User: How can a nanobody grip Ligilactobacillus thioredoxin at a site where a tryptophan and a cysteine-bearing loop lie among glutamines and exposed backbone?

Target: MNSETFAHKTAQGLVLVDFYADWCGPCKLLAPVLKTLEQEFGEQIKFVKVDVQQDQDLAVANNVMSIPTMLLFVDGVAKEKLTGYKHLADMRQYLTSKLEQYS

Starting nanobody: EVQLVESGGGLVQAGGSLRLSCAASGRTSGIKKVGWFRQAPGKERTFVARIDWSDGSTYYADSVKGRFTISRDNAKNTVYLQMNSLKPEDTAIYYCAALRPLSPYQYTPYWGQGTQVTVSS

Co-folded model of the target and the binder:
Amino acid sequence: MNSETFAHKTAQGLVLVDFYADWCGPCKLLAPVLKTLEQEFGEQIKFVKVDVQQDQDLAVANNVMSIPTMLLFVDGVAKEKLTGYKHLADMRQYLTSKLEQYS
Amino acid sequence: EVQLVESGGGLVQAGGSLRLSCAASGRTSGIKKVGWFRQAPGKERTFVARIDWSDGSTYYADSVKGRFTISRDNAKNTVYLQMNSLKPEDTAIYYCAALRPLSPYQYTPYWGQGTQVTVSS
């Protein structure tokens, strides 16, 4: 995914971007968590994934220093940053809170 | 921090061979997986090969199986990519990449600057 495509995907509304790599253990644990959350929140929050080993420049441009890292974009601006694996229950509470905060 | 430096790239005729090196320096303890990726002009970067230290497993993209071999020199903190039977479609910048665990919950990614491989007909 190039920078133009990334900007388009994050331009409007709430977008949760997962910066990951396929052979990163904690990233592999987070993947099913985000799949479940997309089923629950997908009508309100767009879910985007960035493979940092393919898209190194996007990771650097967004100051991603560890993986997994999630950025929450609000209308094209990165407002929130979560580093490391998070459990489903914690993420559900987080996203519920952010929908209230930014909606 | 960790620094990765690729070397061994160059110009070679089709059917020829090259050996790429990825030398790791700095805080290299804990690096458990090192891989090679390549990017041809105007194309996305794609996976080539990976070696997992924990069990010695190697993994290859289908396009290079049987022609490329990834290996490690334990004493030198260096990973090699032996490239045989090179084809013009192997022309690309080759990048070394590594992951280092930071905690049970997150890894730090590292990339090299790349080395150019050009295979002429």

Model: It has to cover nonpolar surface while satisfying the polar groups around it. Every structure and outcome here is computed, with no binding measured. Numbering is sequential along each chain, not an antibody scheme. Each mutant alters the parent, the best binder so far.

User: What about Tyr105→Arg with Tyr107→Ile? In CDR3, Tyr105 lies against target Tyr85 and Tyr107 against target Cys24 and Pro26. Their backbones hydrogen-bond to those of target Tyr85 and Ile67, respectively.

Model: The mutant ranks far lower, with no reliable placement on the target. Either lost ring could be responsible.

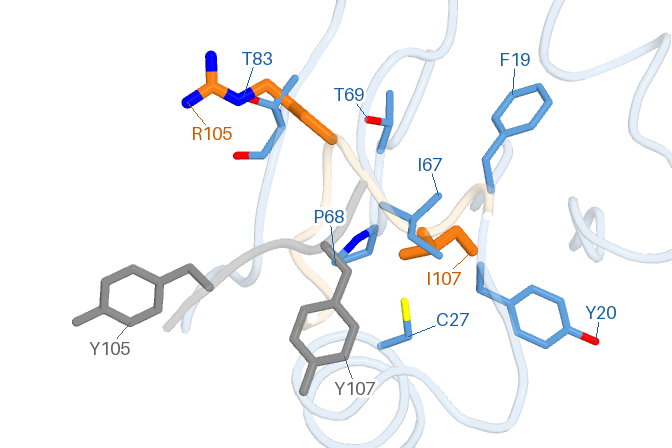
Tyr105→Arg and Tyr107→Ile overlaid on the parent's pose near target Ile67 and Thr83, with old side chains gray, new ones orange and the target blue. These views use one predicted model apiece and draw its polar contacts as dashes; the text counts only contacts that most of the models share.

User: And Tyr105→Ile with Tyr107→Leu, at those same contacts?

Model: This also ranks far lower and finds no dependable pose. Hydrophobicity alone seems insufficient for this pair.

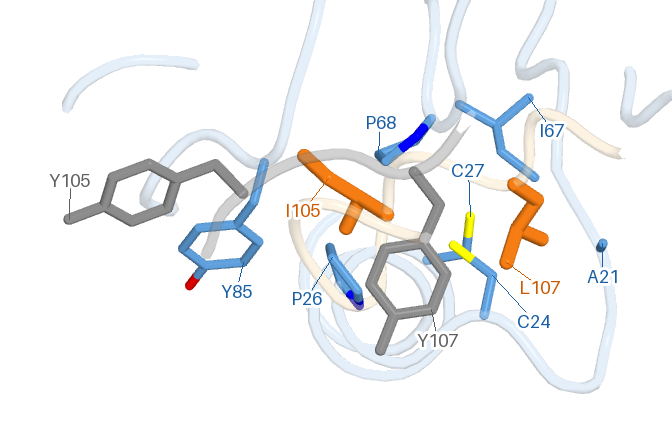
Tyr105→Ile and Tyr107→Leu overlaid near target Pro26 and Tyr85.

User: Gly35 in CDR1 grazes target Trp23. What does Gly35→Leu do?

Model: It is predicted to destabilize the complex greatly, leaving the pose uncertain. There is probably little room beside the tryptophan.

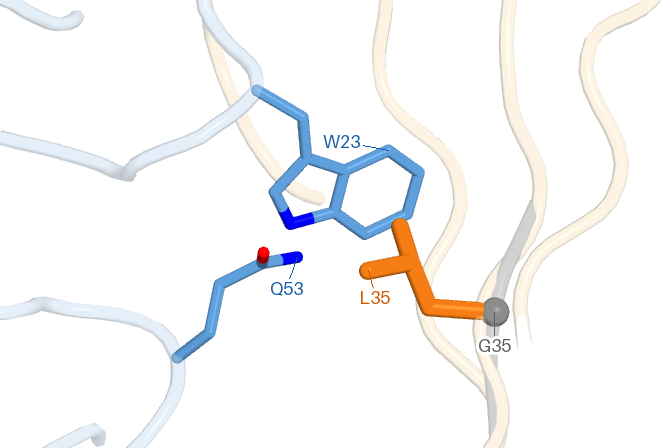
Gly35→Leu overlaid near target Trp23 and Gln53.

User: Back at the tyrosines covering target Tyr85, Cys24 and Pro26, how about Tyr105→Leu with Tyr107→Gly?

Model: The ranking falls sharply, and no clear pose emerges. Glycine removes packing and may loosen the loop, but its effect cannot be separated from leucine's.

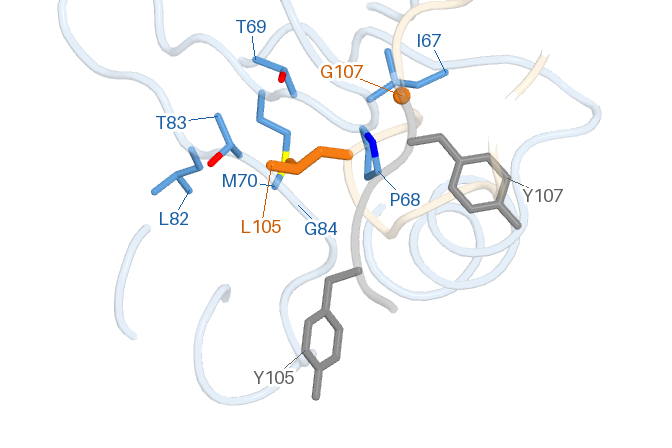
Tyr105→Leu and Tyr107→Gly overlaid near target Ile67 and Gly84.

User: Arg50 in CDR2 rests on target Trp23, and Thr108 in CDR3 brushes target Met65. What of Arg50→Pro with Thr108→Val?

Model: The pair ranks lower. Both contacts persist, while binder Gln106 shifts its hydrogen bond from target Gly84 to Ser66. Proline may strain the strand or cover the indole less well, though valine could contribute too.

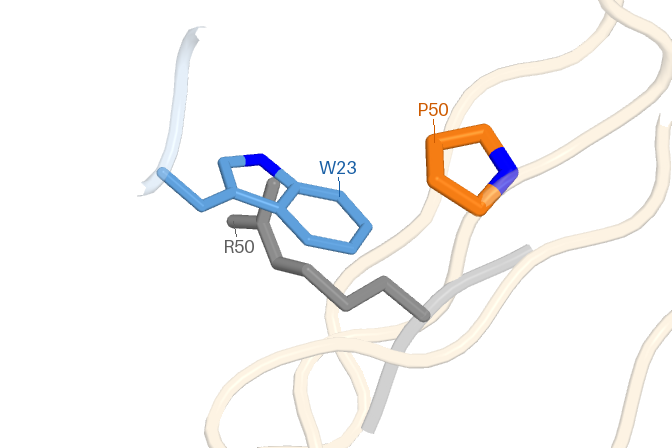
Arg50→Pro beside target Trp23.

User: And Ala97→Tyr, where the CDR3 alanine lightly touches target Trp23 and Gln53?

Model: It ranks far lower, without a credible pose. The ring is probably too large for this gap.

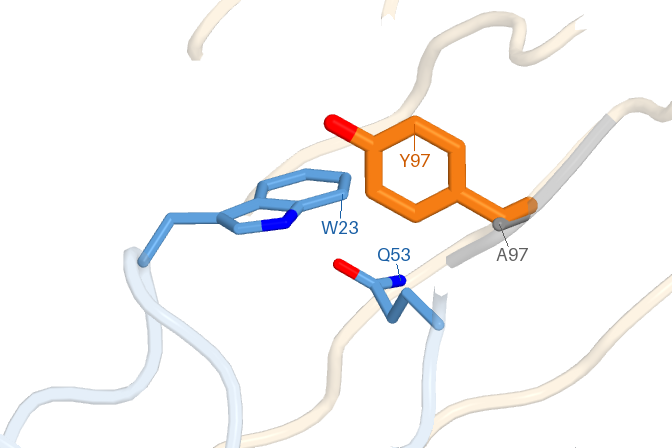
Ala97→Tyr overlaid near target Trp23 and Gln53.

User: Lys33 in CDR1 lies against target Trp23 and hydrogen-bonds to its backbone. What happens with Lys33→Ala?

Model: This is predicted to destabilize the complex. The binder adopts a different pose, where alanine only skims target Gln53. Lysine's long chain and amine likely help set the orientation.

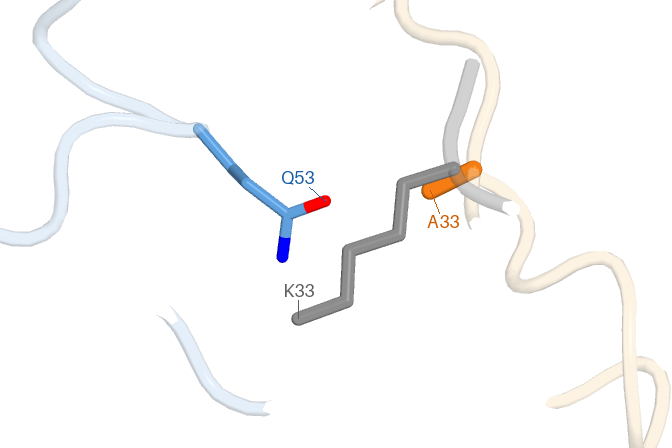
Lys33→Ala near target Gln53, with the old binder laid onto the new pose.

User: Leu99 in CDR3 sits against target Trp23 and Cys24, and Tyr105 against target Tyr85. What about Leu99→Trp with Tyr105→Val?

Model: The mutant ranks much lower and cannot be placed reliably. Crowding at 99 or lost aromatic packing at 105 could each account for that.

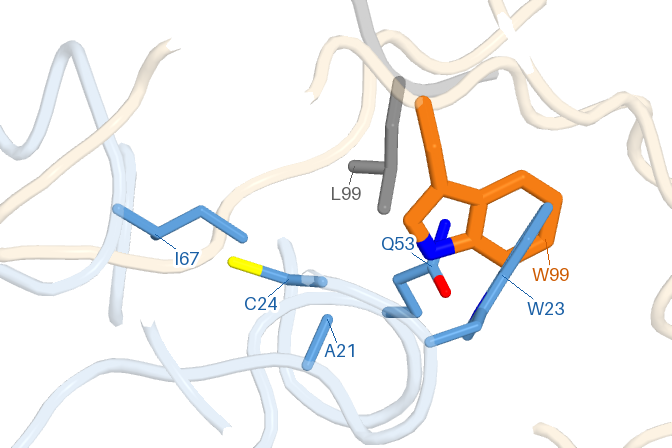
Leu99→Trp overlaid near target Trp23 and Cys24.

User: How does Pro109→Leu fare? This CDR3 proline grazes target Met65, Ser66 and Ile67.

Model: It ranks far lower. Leucine reaches target Val52, but binder Trp111 loses that contact. Binder Gln106 swaps its hydrogen bond from target Gly84 to Ser66, and binder Arg45 settles against target Gln56. Leucine may displace its neighbor while sacrificing proline's rigidity.

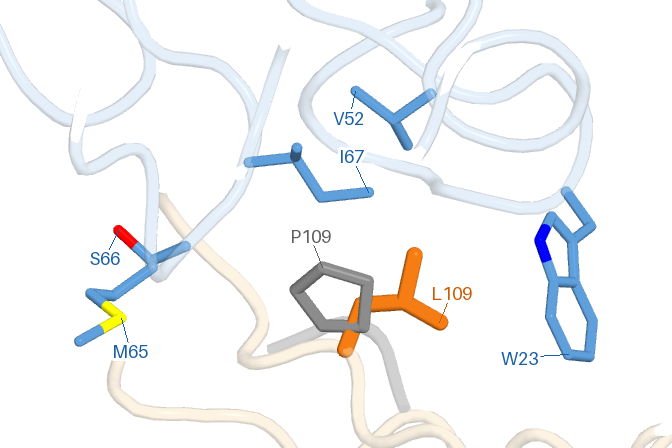
Pro109→Leu near target Val52, Met65 and Ile67.

User: What about Tyr107→Phe alone, at the contact with target Cys24, Pro26 and Ile67?

Model: It is predicted to destabilize the complex severely, with no trustworthy pose. Only the hydroxyl is gone, which suggests that a polar tip matters here.

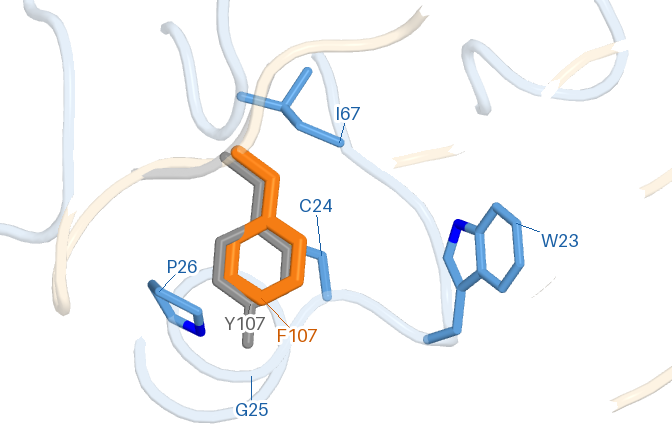
Tyr107→Phe near target Cys24, Gly25 and Pro26.

User: Gln106 in CDR3 touches target Ser66 and Gly84, hydrogen-bonding to the glycine's backbone. And Gln106→Asp?

Model: That ranks far lower, and the pose is unresolved. Aspartate is shorter, charged and unable to donate a side-chain hydrogen bond, any of which might matter.

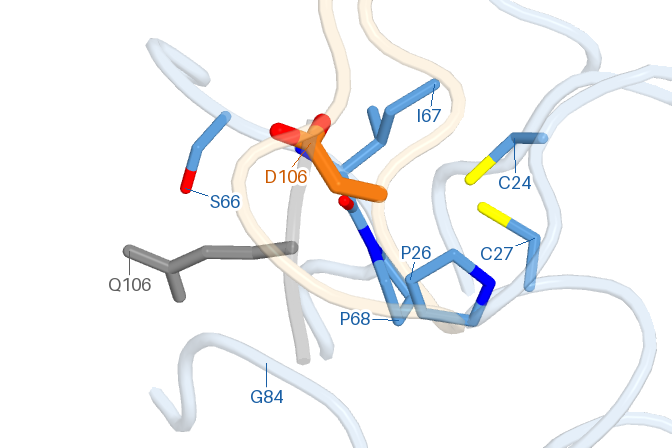
Gln106→Asp overlaid near target Ser66 and Gly84.

User: Suppose that same contact gets Gln106→Leu, together with Ala98→Tyr at a CDR3 position with no steady target contact?

Model: Again the mutant ranks far lower, lacking a clear pose. Leucine gives up the amide, and tyrosine may disturb the loop's base.

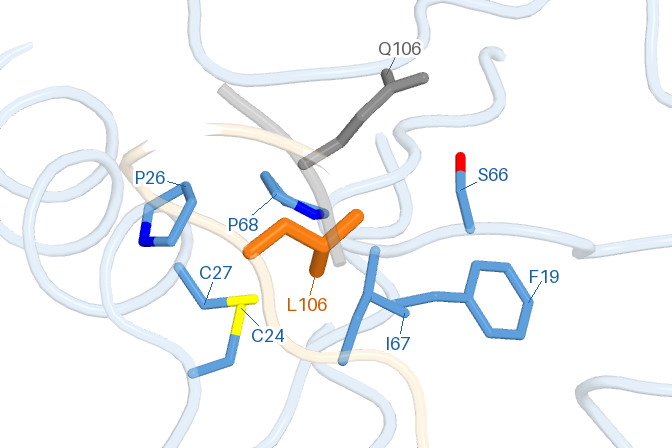
Gln106→Leu overlaid near target Ser66 and Ile67.

User: What does Lys33→Ile do, given lysine's packing and hydrogen bond at target Trp23?

Model: The complex is predicted to be greatly destabilized, with no settled pose. Like alanine, isoleucine lacks the amine, and its branching may also fit poorly.

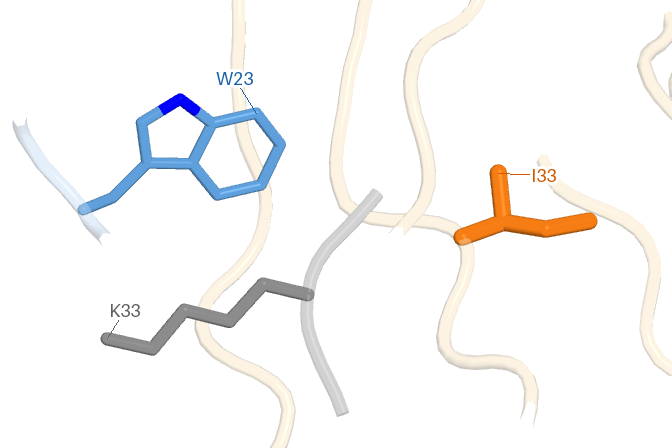
Lys33→Ile overlaid near target Trp23.

User: And Tyr107→Glu, replacing the ring over target Cys24 and Pro26?

Model: This ranks higher and becomes the parent. Glutamate keeps both contacts and the backbone hydrogen bond to target Ile67. Binder Arg50 gains a salt bridge to target Asp22, while binder Gln106 stops packing against target Gly84. Tyrosine and glutamate both end in oxygen, unlike phenylalanine, so polarity probably counts for more than the ring.

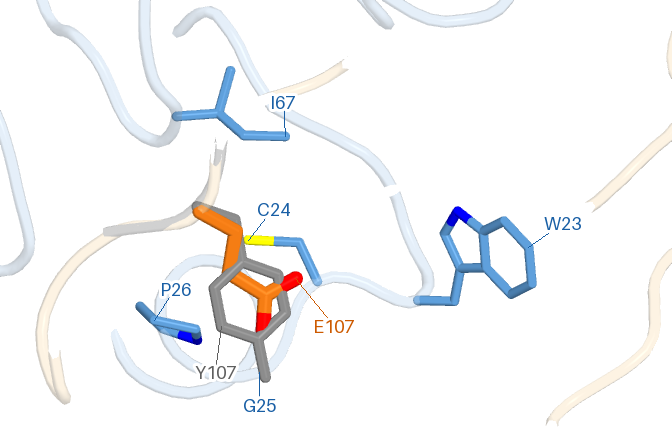
Tyr107→Glu near target Cys24, Gly25, Pro26 and Ile67.

User: Ile51 in CDR2 makes only slight contact with target Trp23. What about Ile51→Phe?

Model: It ranks below the new parent. Phenylalanine makes no lasting target contact, binder Trp111 gains packing on target Gln53, and binder Arg45 loses it on target Gln54. These shifts don't clearly explain the drop.

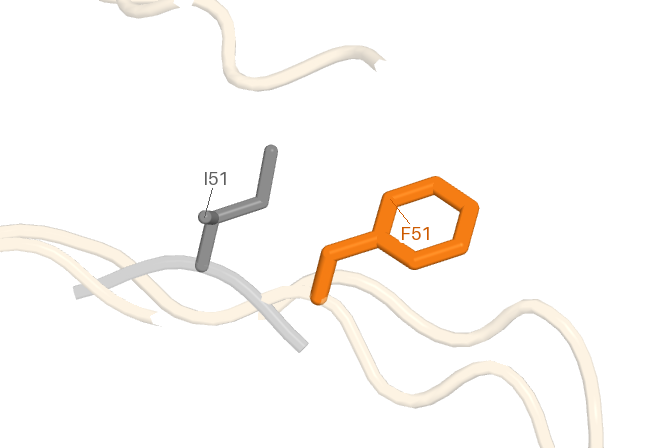
Ile51→Phe, with no target residue close enough to draw.

User: How about Lys33→Met with Leu99→Ile? Both old residues flank target Trp23, and the leucine also meets target Cys24.

Model: Together they are predicted to destabilize the complex. Isoleucine preserves leucine's contacts, whereas methionine has no steady partner. The missing amine is the likelier cause, in line with the other mutations at 33.

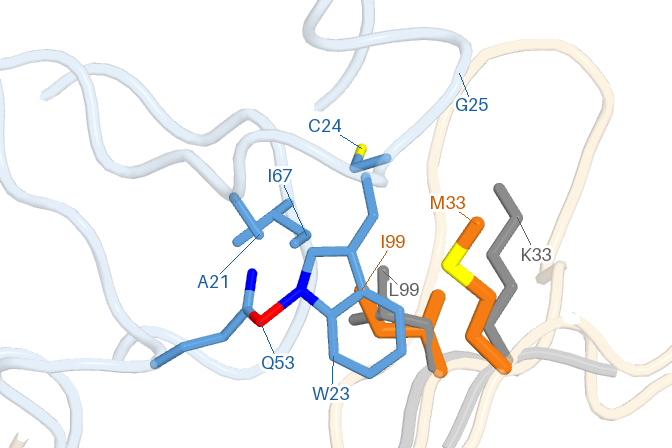
Lys33→Met and Leu99→Ile near target Trp23 and Cys24.

User: Arg50 now pairs with target Asp22 as well as resting on Trp23. What does Arg50→Met do?

Model: It ranks far lower, and no convincing pose remains. Methionine cannot form the salt bridge or a cation–π interaction with the indole, so the charge likely matters.

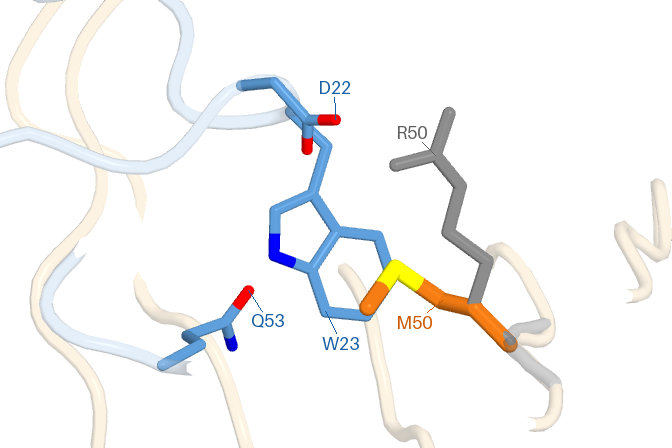
Arg50→Met overlaid near target Asp22 and Trp23.

User: And Ala97→Ile with Leu102→Ile? These CDR3 residues just brush target Gln53 and Ser66, respectively.

Model: The mutant ranks higher, and both mutations are kept. Ile97 packs against target Gln53, Ile102 still only grazes target Ser66, and binder Glu107 gains a hydrogen bond to the backbone of target Gly25. Isoleucine plausibly fills a gap that tyrosine overfills, although neither mutation is tested alone.

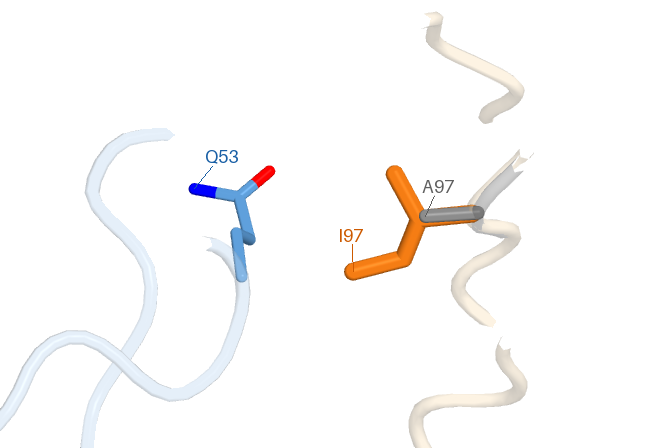
Ala97→Ile beside target Gln53.

User: Which design comes out best overall?

Model: The one carrying Ala97→Ile, Leu102→Ile and Tyr107→Glu. It ranks far higher than the start, and its interface is predicted with confidence.

Final nanobody: EVQLVESGGGLVQAGGSLRLSCAASGRTSGIKKVGWFRQAPGKERTFVARIDWSDGSTYYADSVKGRFTISRDNAKNTVYLQMNSLKPEDTAIYYCIALRPISPYQETPYWGQGTQVTVSS

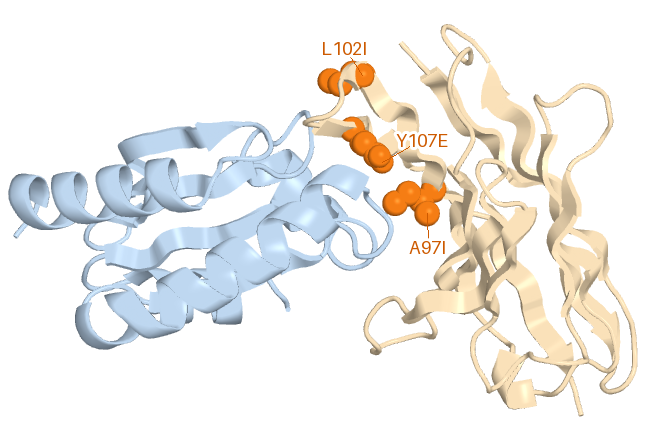
The final complex, with the target pale blue, the binder pale orange and side chains that differ from the start as orange spheres.

User: So what does this target want from a binder?

Model: The predictions favor surrounding target Trp23 with binder Lys33, Arg50 and Leu99: long cationic side chains that also reach its backbone and target Asp22, plus aliphatic packing. At binder 107 they favor a polar tip, with glutamate lying over target Cys24 and Pro26 and hydrogen-bonding to Gly25.

Backbone hydrogen bonds from binder 107 and 105 to target Ile67 and Tyr85 hold CDR3 in place. Tyrosine looks the safest choice at 105, though it is only ever replaced in paired mutations. The predictions also favor keeping binder Gln106 and Pro109, and a medium-sized aliphatic residue appears to suit 97. Framework Phe37, Glu44, Arg45 and Trp111 complete the modelled interface around target Val52, Gln53, Gln54 and Gln56.

They disfavor bulk at binder 35, aromatic rings at 51 and 97, aspartate at 106, leucine at 109, and nonpolar replacements at 33, 50 and 107.